Target, a VOC family protein from Bacteroidota: MSTRLLPTLSVRRGKEAVDFYKKAFNAFEIMMVADPEGNIVAELAIDEVHFIVADEAPDYGNYSPESLSGTTIRMGLEVDDPDGVAAQAVASGAQEVYPVADQSYGYRLGCIEDPFGHRWEIFKKLQ

Starting antibody Fv: VH: EVQLVQSGAEVKKPGASVKVSCKASGYDIDDYLMYWVRQAPGQGLEWIGEIDDFWDYTNFNEKFKSRATLTVDTSTSTAYLELSSLRSEDTAVYYCARKGPRMYWGQGTLVTVSS VL: DIQMTQSPSSLSASVGDRVTITCKASQNIDFYLAWFQQKPGKAPKGLIYSAKTLFSGVPSRFSGSGSGTDFTLTISSLQPEDFATYYCQQTYDNTYTFGQGTKVEIK

The predicted pose of the binder on its target:
Amino acid sequence: MSTRLLPTLSVRRGKEAVDFYKKAFNAFEIMMVADPEGNIVAELAIDEVHFIVADEAPDYGNYSPESLSGTTIRMGLEVDDPDGVAAQAVASGAQEVYPVADQSYGYRLGCIEDPFGHRWEIFKKLQ
Amino acid sequence: EVQLVQSGAEVKKPGASVKVSCKASGYDIDDYLMYWVRQAPGQGLEWIGEIDDFWDYTNFNEKFKSRATLTVDTSTSTAYLELSSLRSEDTAVYYCARKGPRMYWGQGTLVTVSS
Amino acid sequence: DIQMTQSPSSLSASVGDRVTITCKASQNIDFYLAWFQQKPGKAPKGLIYSAKTLFSGVPSRFSGSGSGTDFTLTISSLQPEDFATYYCQQTYDNTYTFGQGTKVEIK
């Protein structure tokens, strides 16, 4: 078994978040489980990239960006068409933080913030 | 390249059990959920269940829940479906598939149950 | 269980035709609908998930539409390799019910 990184994005409104990522990024729902209160844990895939979406659990120190009024990480998503991916995310309810453009550091890159407060840098390398 | 290779055809009597294997190559079997369906001769598709060994998760069609067992052996990269108390209506081709934005399917395993 | 009813049960068409197949759910399933293609003697192949999203590697002549209870699979210009049986599947609840299938035959 090789090492892989599997981030968990803590959110409020977990089911809505899963539906958003399916629409925004064409994410495939690998698995989703819910407790009786409707709190979910879901594994999603964008192509071969996997991540987890989970309702926040403050009792265990797992807070959403909405609870913290901010976030500590940005999710970098390298794609073939950053303009198209960012546009689809905005059409699905994300806010543009800054537009996709050629950057001095050699990427075509933009940033969106999803309705749950997570930020996604959507980019490709310039060659 | 991702491949799923299933065990060979089986002939069983009513009341017996069958264990179908599905060997995965080209990816880590823990990274994706394994999906099982069957198809009786001349009939449509019927979902049996699914397993994700990483999450220690199984989910079954209620029709099969009392008779079906799904397992994964990560050391051999192989998923298994075991179906017990076989009946003639269990005669079908059984398929495994890797669930994901690109699906890969096993070639199918014919299980024939005859009295 | 959520029942999935496909229409028609079979159809005949020629290469180049536009083909539509419908699938009706017995209750609201939002966009939780998948489409599969199966050729005789072969394993099924995923075409569409989440009602409208193509699985990777699926040709753009395939499209899905609908939400709620009424869904449609469209093949914009039928190709020789598209003669097959097509199944819808609800992915709304954990029973994952398939439709009965629609056979597309050469005219």

Residues are numbered sequentially along each chain, without an antibody numbering scheme. The site spanned a set of target strands bearing Phe28, Ile30, Met31, Val33, Glu43 and Ile52, a charged helical face bearing Lys15, Asp19, Lys22 and Lys23, and nearby loops. In the starting model, the heavy chain lay mainly over the strands, while the light chain met the helical face and Asn26. The chains shared target Phe28. All structures and binding outcomes described here were predicted by computation, and none was measured.

## Mutant 1

Heavy-chain M103F with light-chain K52S/T95P gave a predicted gain over the starting design. In CDR-H3, Met103 had made no lasting contact with the target, and its phenylalanine replacement only grazed target Phe28. Neither light-chain position engaged the target before or after mutation, and heavy-chain Leu33 lost its packing against target Ile30. These contacts did not explain the gain, nor could it be assigned to one mutation. All three were carried forward in the running best.

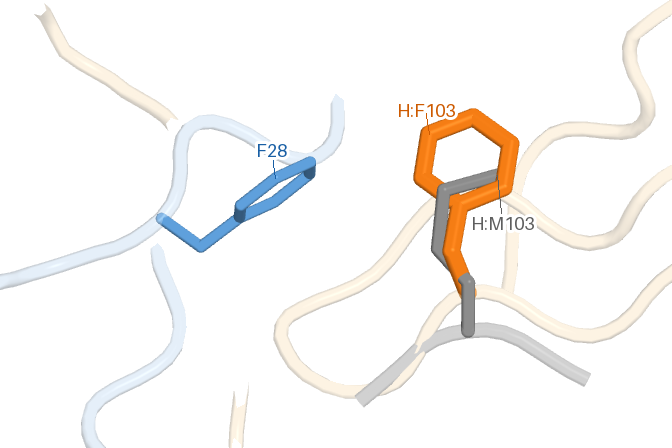
Heavy-chain M103F beside target Phe28, with the old side chain in gray, the new one in orange and target residues in blue. Only one of the repeated predictions is pictured each time, with dashes for its possible hydrogen bonds; the discussion ignores those that don't recur across predictions.

## Mutant 2

The modelled interface improved with heavy-chain Y32S/L33A. In CDR-H1, Tyr32 had packed against target Ile30 and His50 and hydrogen-bonded to Glu48 and His50, while Leu33 had rested on target Met31. The smaller serine and alanine merely brushed Ile30. Elsewhere, however, heavy-chain Lys99 gained a hydrogen bond to the backbone of target Ile30, Phe103 settled against target Phe28, and Phe54 packed against target Leu6. Removing bulk may have let the neighbouring loops seat more closely. This mutant became the running best.

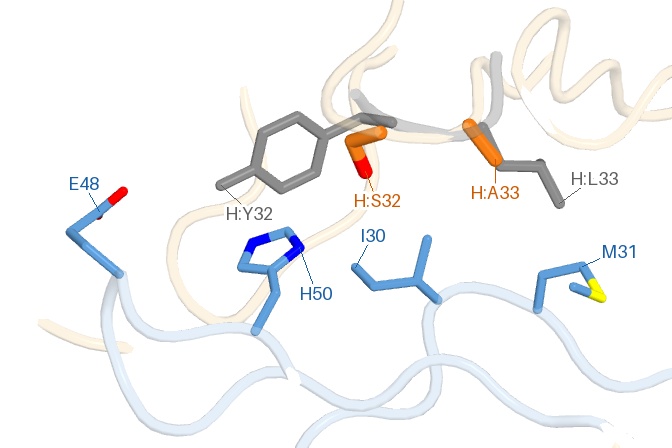
Heavy-chain Y32S/L33A with target Ile30, Met31, Glu48 and His50.

## Mutant 3

Predicted affinity fell when heavy-chain F103L was combined with light-chain F31L. Heavy-chain Phe103 had lain against target Phe28, and Phe31 of CDR-L1 against target Asp19, Lys22 and Lys23. Neither leucine held a contact. Light-chain Tyr32 also exchanged its hydrogen bonds to target Lys15 and Asp19 for bonding to Glu29. A flat ring can cover the aliphatic stems of lysines, and leucine may have lacked the reach to do so, although the two mutations were not separated. Neither was kept.

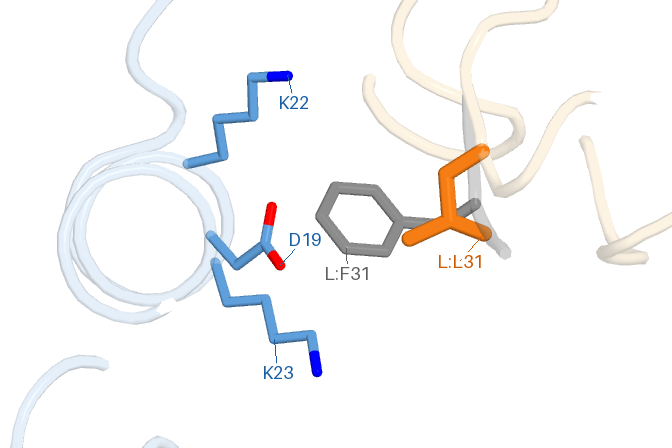
Light-chain F31L with target Asp19, Lys22 and Lys23.

## Mutant 4

Heavy-chain G100N/F103D with light-chain Y49N ranked far worse than the running best. All three positions had bordered target Phe28. Heavy-chain Gly100 had touched it and Ile30 lightly, and Phe103 had packed against it. Tyr49, a light-chain framework residue, had also packed there while hydrogen-bonding to the backbone of target Asn26. The mutant could not be placed reliably on the target, so its contacts were unknown. Polar side chains were plausibly poor company for the Phe28 ring, and the mutant was discarded.

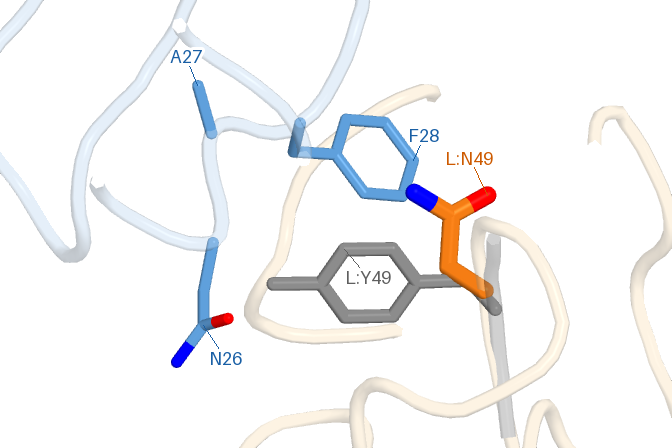
Light-chain Y49N with target Asn26, Ala27 and Phe28.

## Mutant 5

The heavy-chain reversion S32Y left predicted affinity essentially unchanged. Where serine had only skimmed target Ile30, tyrosine recovered its packing against Ile30 and His50 and its hydrogen bonds to Glu48 and His50. These interactions brought no evident net benefit, perhaps because burying polar groups costs about as much as their hydrogen bonds return. Since either residue served at position 32, the gain in mutant 2 probably came from L33A. The running best retained Ser32.

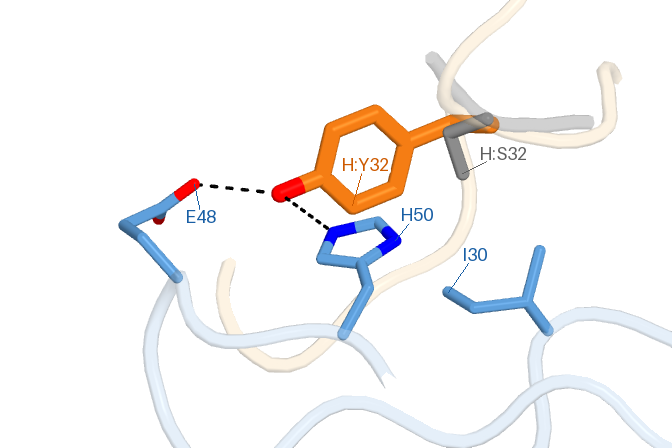
Heavy-chain S32Y with target Ile30, Glu48 and His50.

## Mutant 6

A large predicted loss followed heavy-chain K99L/G100A. Leucine preserved the packing of Lys99 against target Phe28 but lost the hydrogen bond to the Ile30 backbone, which a hydrocarbon side chain cannot supply. Ala100 touched target Phe28 and Ile30 as lightly as glycine had. The missing bond was one possible cause. Another was strain in CDR-H3, since glycine permits backbone conformations that are unfavourable for other residues. The pair was not adopted.

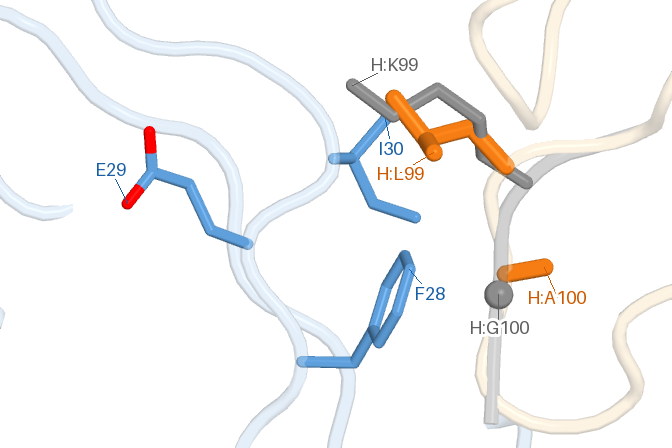
Heavy-chain K99L/G100A with target Phe28, Glu29 and Ile30.

## Mutant 7

Light-chain F31L/S50G/S56F was inferior by the score. Leu31 again failed to replace the packing of phenylalanine against target Asp19, Lys22 and Lys23. In CDR-L2, Gly50 gave up a marginal contact with target Lys22, and Phe56 engaged target Asp47 no more than serine had. Heavy-chain Arg102 formed salt bridges with target Asp47 and Glu48, but heavy-chain Tyr57 slipped off target Val33. F31L was shared with mutant 3, which made it a likely but unproven contributor. The running best stood.

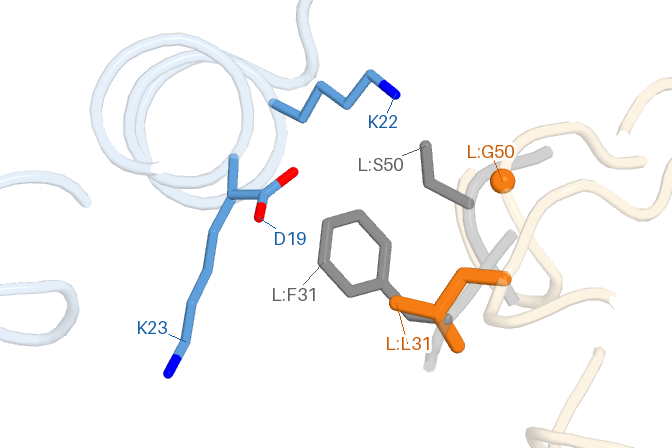
Light-chain F31L/S50G with target Asp19, Lys22 and Lys23.

## Mutant 8

With heavy-chain D31G/Y57F and light-chain F31V, the modelled interface deteriorated sharply. Heavy-chain Gly31 could not maintain the aspartate's salt bridge to target Arg4. In CDR-H2, Phe57 kept the tyrosine's contact with target Met31 but not with Val33, and Trp55 lost its packing against target Ile52. Light-chain Val31 made no lasting contact with the helical face. The losses were spread across the site and may have added up, so no single mutation could be blamed. None was retained.

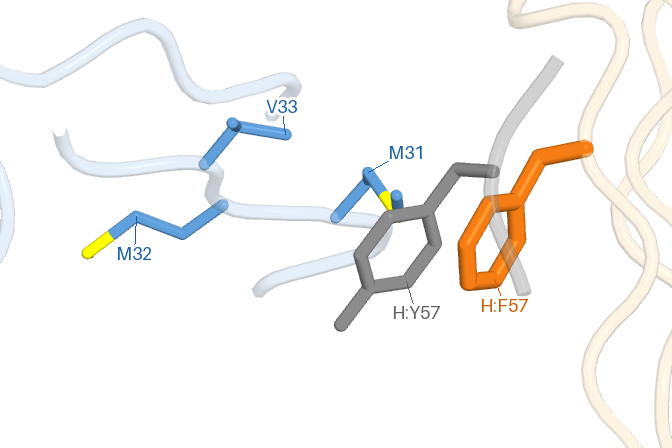
Heavy-chain Y57F with target Met31, Met32 and Val33.

## Mutant 9

Heavy-chain W55F/G100T together with light-chain Y49E caused a steep fall in predicted affinity. Heavy-chain Trp55 had covered target Met31, Val41, Glu43 and Ile52 and hydrogen-bonded to Glu43. Phenylalanine is smaller and lacks the indole NH donor. The other mutations put a branched residue in place of heavy-chain Gly100 and a charge in place of light-chain Tyr49, both beside target Phe28. No dependable binding arrangement emerged, so these explanations remained conjectural. The mutant was set aside.

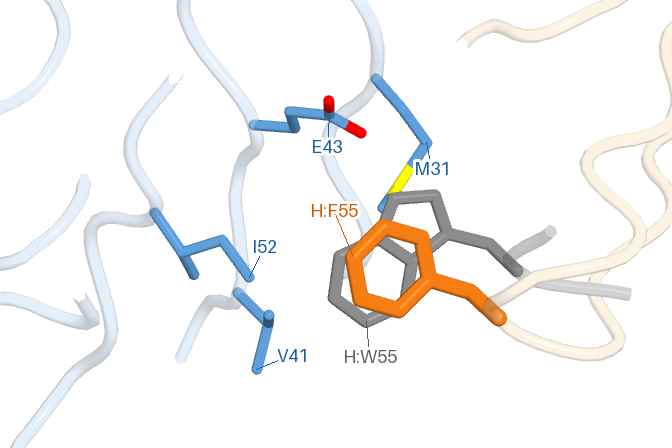
Heavy-chain W55F with target Met31, Val41, Glu43 and Ile52.

## Mutant 10

Heavy-chain F103M with light-chain N94D ranked about level with the running best. The restored methionine lost the phenylalanine's packing against target Phe28, while position 94 in CDR-L3 stayed clear of the target as either residue. Unless the two mutations offset each other, the ring at heavy-chain 103 contributed little, which pointed further toward light-chain F31L as the liability in mutant 3. The running best kept Phe103 and Asn94.

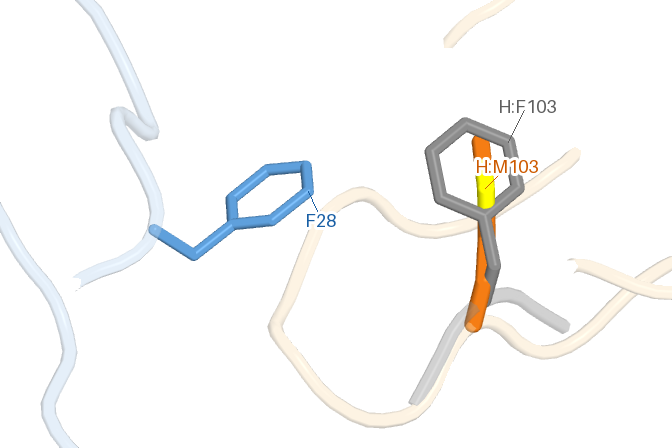
Heavy-chain F103M beside target Phe28.

## Mutant 11

Light-chain F31D/Y49G ranked much worse. Asp31 traded the ring's packing along the helical face for a salt bridge to target Lys22, and came close to the similarly charged target Asp19. Gly49 lost the tyrosine's packing against target Phe28 and its hydrogen bond to the Asn26 backbone. New hydrogen bonds linked light-chain Tyr32 to target Glu29 and Ser56 to target Asp47, but these polar contacts apparently could not compensate for removing both aromatic side chains. The mutations were dropped.

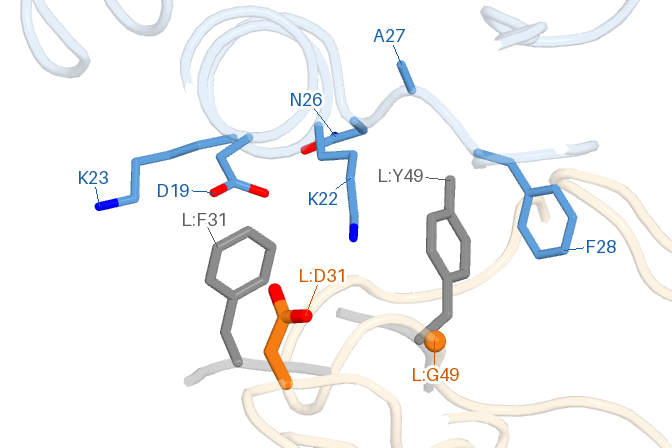
Light-chain F31D/Y49G with target Asp19, Lys22, Lys23, Asn26, Ala27 and Phe28.

## Mutant 12

Predicted affinity rose with heavy-chain D52Y alone. In CDR-H2, Asp52 had held its negative charge close to target Glu43. Tyrosine instead hydrogen-bonded to Glu43 and packed against it, Ile30 and Met31. The gain probably reflected relief of repulsion together with better coverage of the hydrophobic strand surface, a combination well suited to an aromatic ring bearing a hydroxyl. Tyr52 entered the running best.

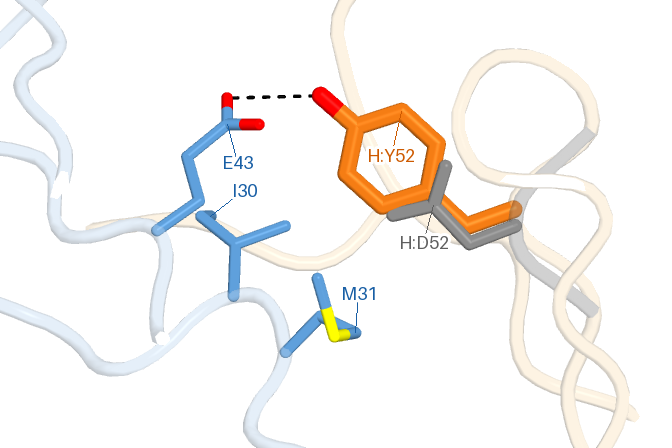
Heavy-chain D52Y with target Ile30, Met31 and Glu43.

## Mutant 13

The combination of heavy-chain Y57N and light-chain Y32S/T53E produced a large predicted loss. Heavy-chain Asn57 scarcely reached target Met31 and Val33, against which tyrosine had packed. Light-chain Ser32 lost the tyrosine's hydrogen bonds to target Lys15 and Asp19 and its packing against Asp19, leaving a faint contact with Lys22. Light-chain Glu53 preserved the threonine's packing against target Asn26 and added a hydrogen bond to it. Lost coverage at either tyrosine site could have outweighed that addition. The running best was unchanged.

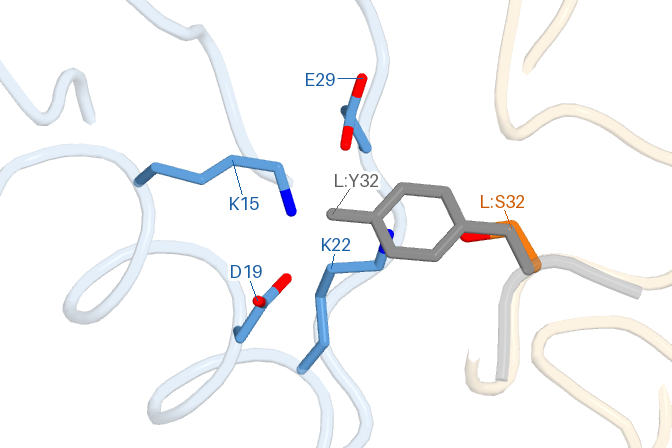
Light-chain Y32S with target Lys15, Asp19, Lys22 and Glu29.

## Mutant 14

Light-chain Y32D made no appreciable difference to the ranking. Aspartate gave up the tyrosine's interactions with target Lys15 and Asp19 and formed a salt bridge with Lys22, despite lying near the negative charge of Asp19. The new attraction may have balanced these costs. Tyrosine was therefore replaceable here, which suggested a role for heavy-chain Y57N in mutant 13, although serine had offered no such salt bridge. Tyr32 remained in the running best.

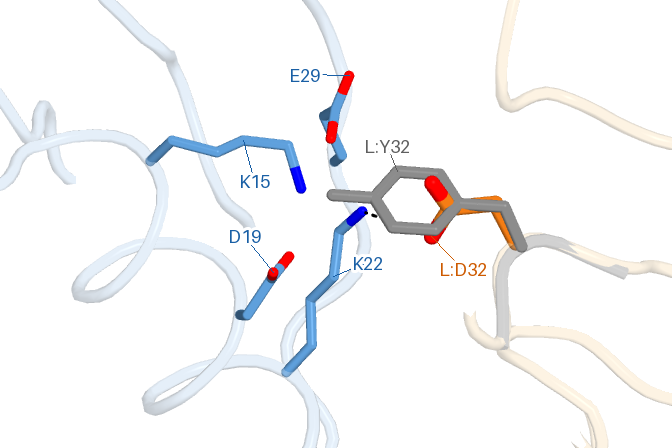
Light-chain Y32D with target Lys15, Asp19, Lys22 and Glu29.

## Mutant 15

Predicted affinity held steady with heavy-chain R102K. Arg102 of CDR-H3 had been only loosely in touch with target Glu48, and lysine made no persistent contact. Exchanging one positive residue for another at this peripheral position presumably disturbed little. Arg102 was retained.

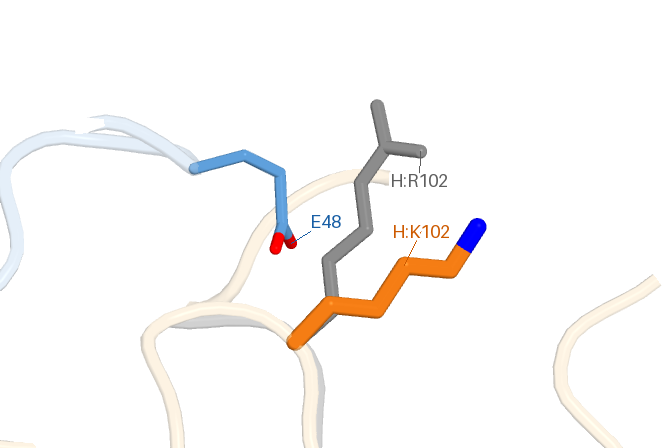
Heavy-chain R102K beside target Glu48.

## Final design and site preferences

Mutant 12 was the best overall. It carried heavy-chain Y32S/L33A/D52Y/M103F and light-chain K52S/T95P, ranked far better than the starting design, and had a confidently predicted interface.

Final antibody Fv: VH: EVQLVQSGAEVKKPGASVKVSCKASGYDIDDSAMYWVRQAPGQGLEWIGEIYDFWDYTNFNEKFKSRATLTVDTSTSTAYLELSSLRSEDTAVYYCARKGPRFYWGQGTLVTVSS VL: DIQMTQSPSSLSASVGDRVTITCKASQNIDFYLAWFQQKPGKAPKGLIYSASTLFSGVPSRFSGSGSGTDFTLTISSLQPEDFATYYCQQTYDNPYTFGQGTKVEIK

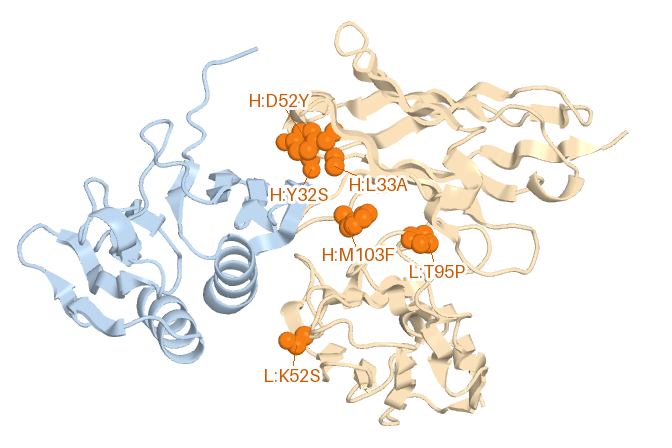
The final complex, with the target in pale blue, the antibody in pale orange and side chains that differ from the start as orange spheres.

On the target strands, the predictions favoured aromatic coverage of Ile30, Met31, Val33, Val41 and Ile52, with hydrogen-bond donors for Glu43. Heavy-chain Tyr52, Trp55 and Tyr57 supplied this, and the preference for tyrosine over aspartate at 52 was the most directly supported. A small residue appeared preferable at heavy-chain 33.

Target Phe28 was surrounded by heavy-chain Lys99, Pro101 and Phe103 and light-chain Tyr49 and Phe55, with Lys99 and Tyr49 also bonding to the target backbone. Light-chain Phe31 covered the helical face. At the margins, heavy-chain Asp31 and Arg98 formed salt bridges with target Arg4 and Glu48, respectively. Position 32 of either chain and heavy-chain 102 and 103 tolerated some substitution.

The predictions disfavoured an acidic residue facing target Glu43, smaller replacements for light-chain Phe31 or Tyr49 and heavy-chain Trp55 or Tyr57, and changes to heavy-chain Lys99 or Gly100. Apart from the first, these cautions rested on combined mutations. Overall, the models favoured broad aromatic packing with well-placed hydrogen bonds, and new polar contacts at the rim did not rescue mutants that had lost several of these interactions.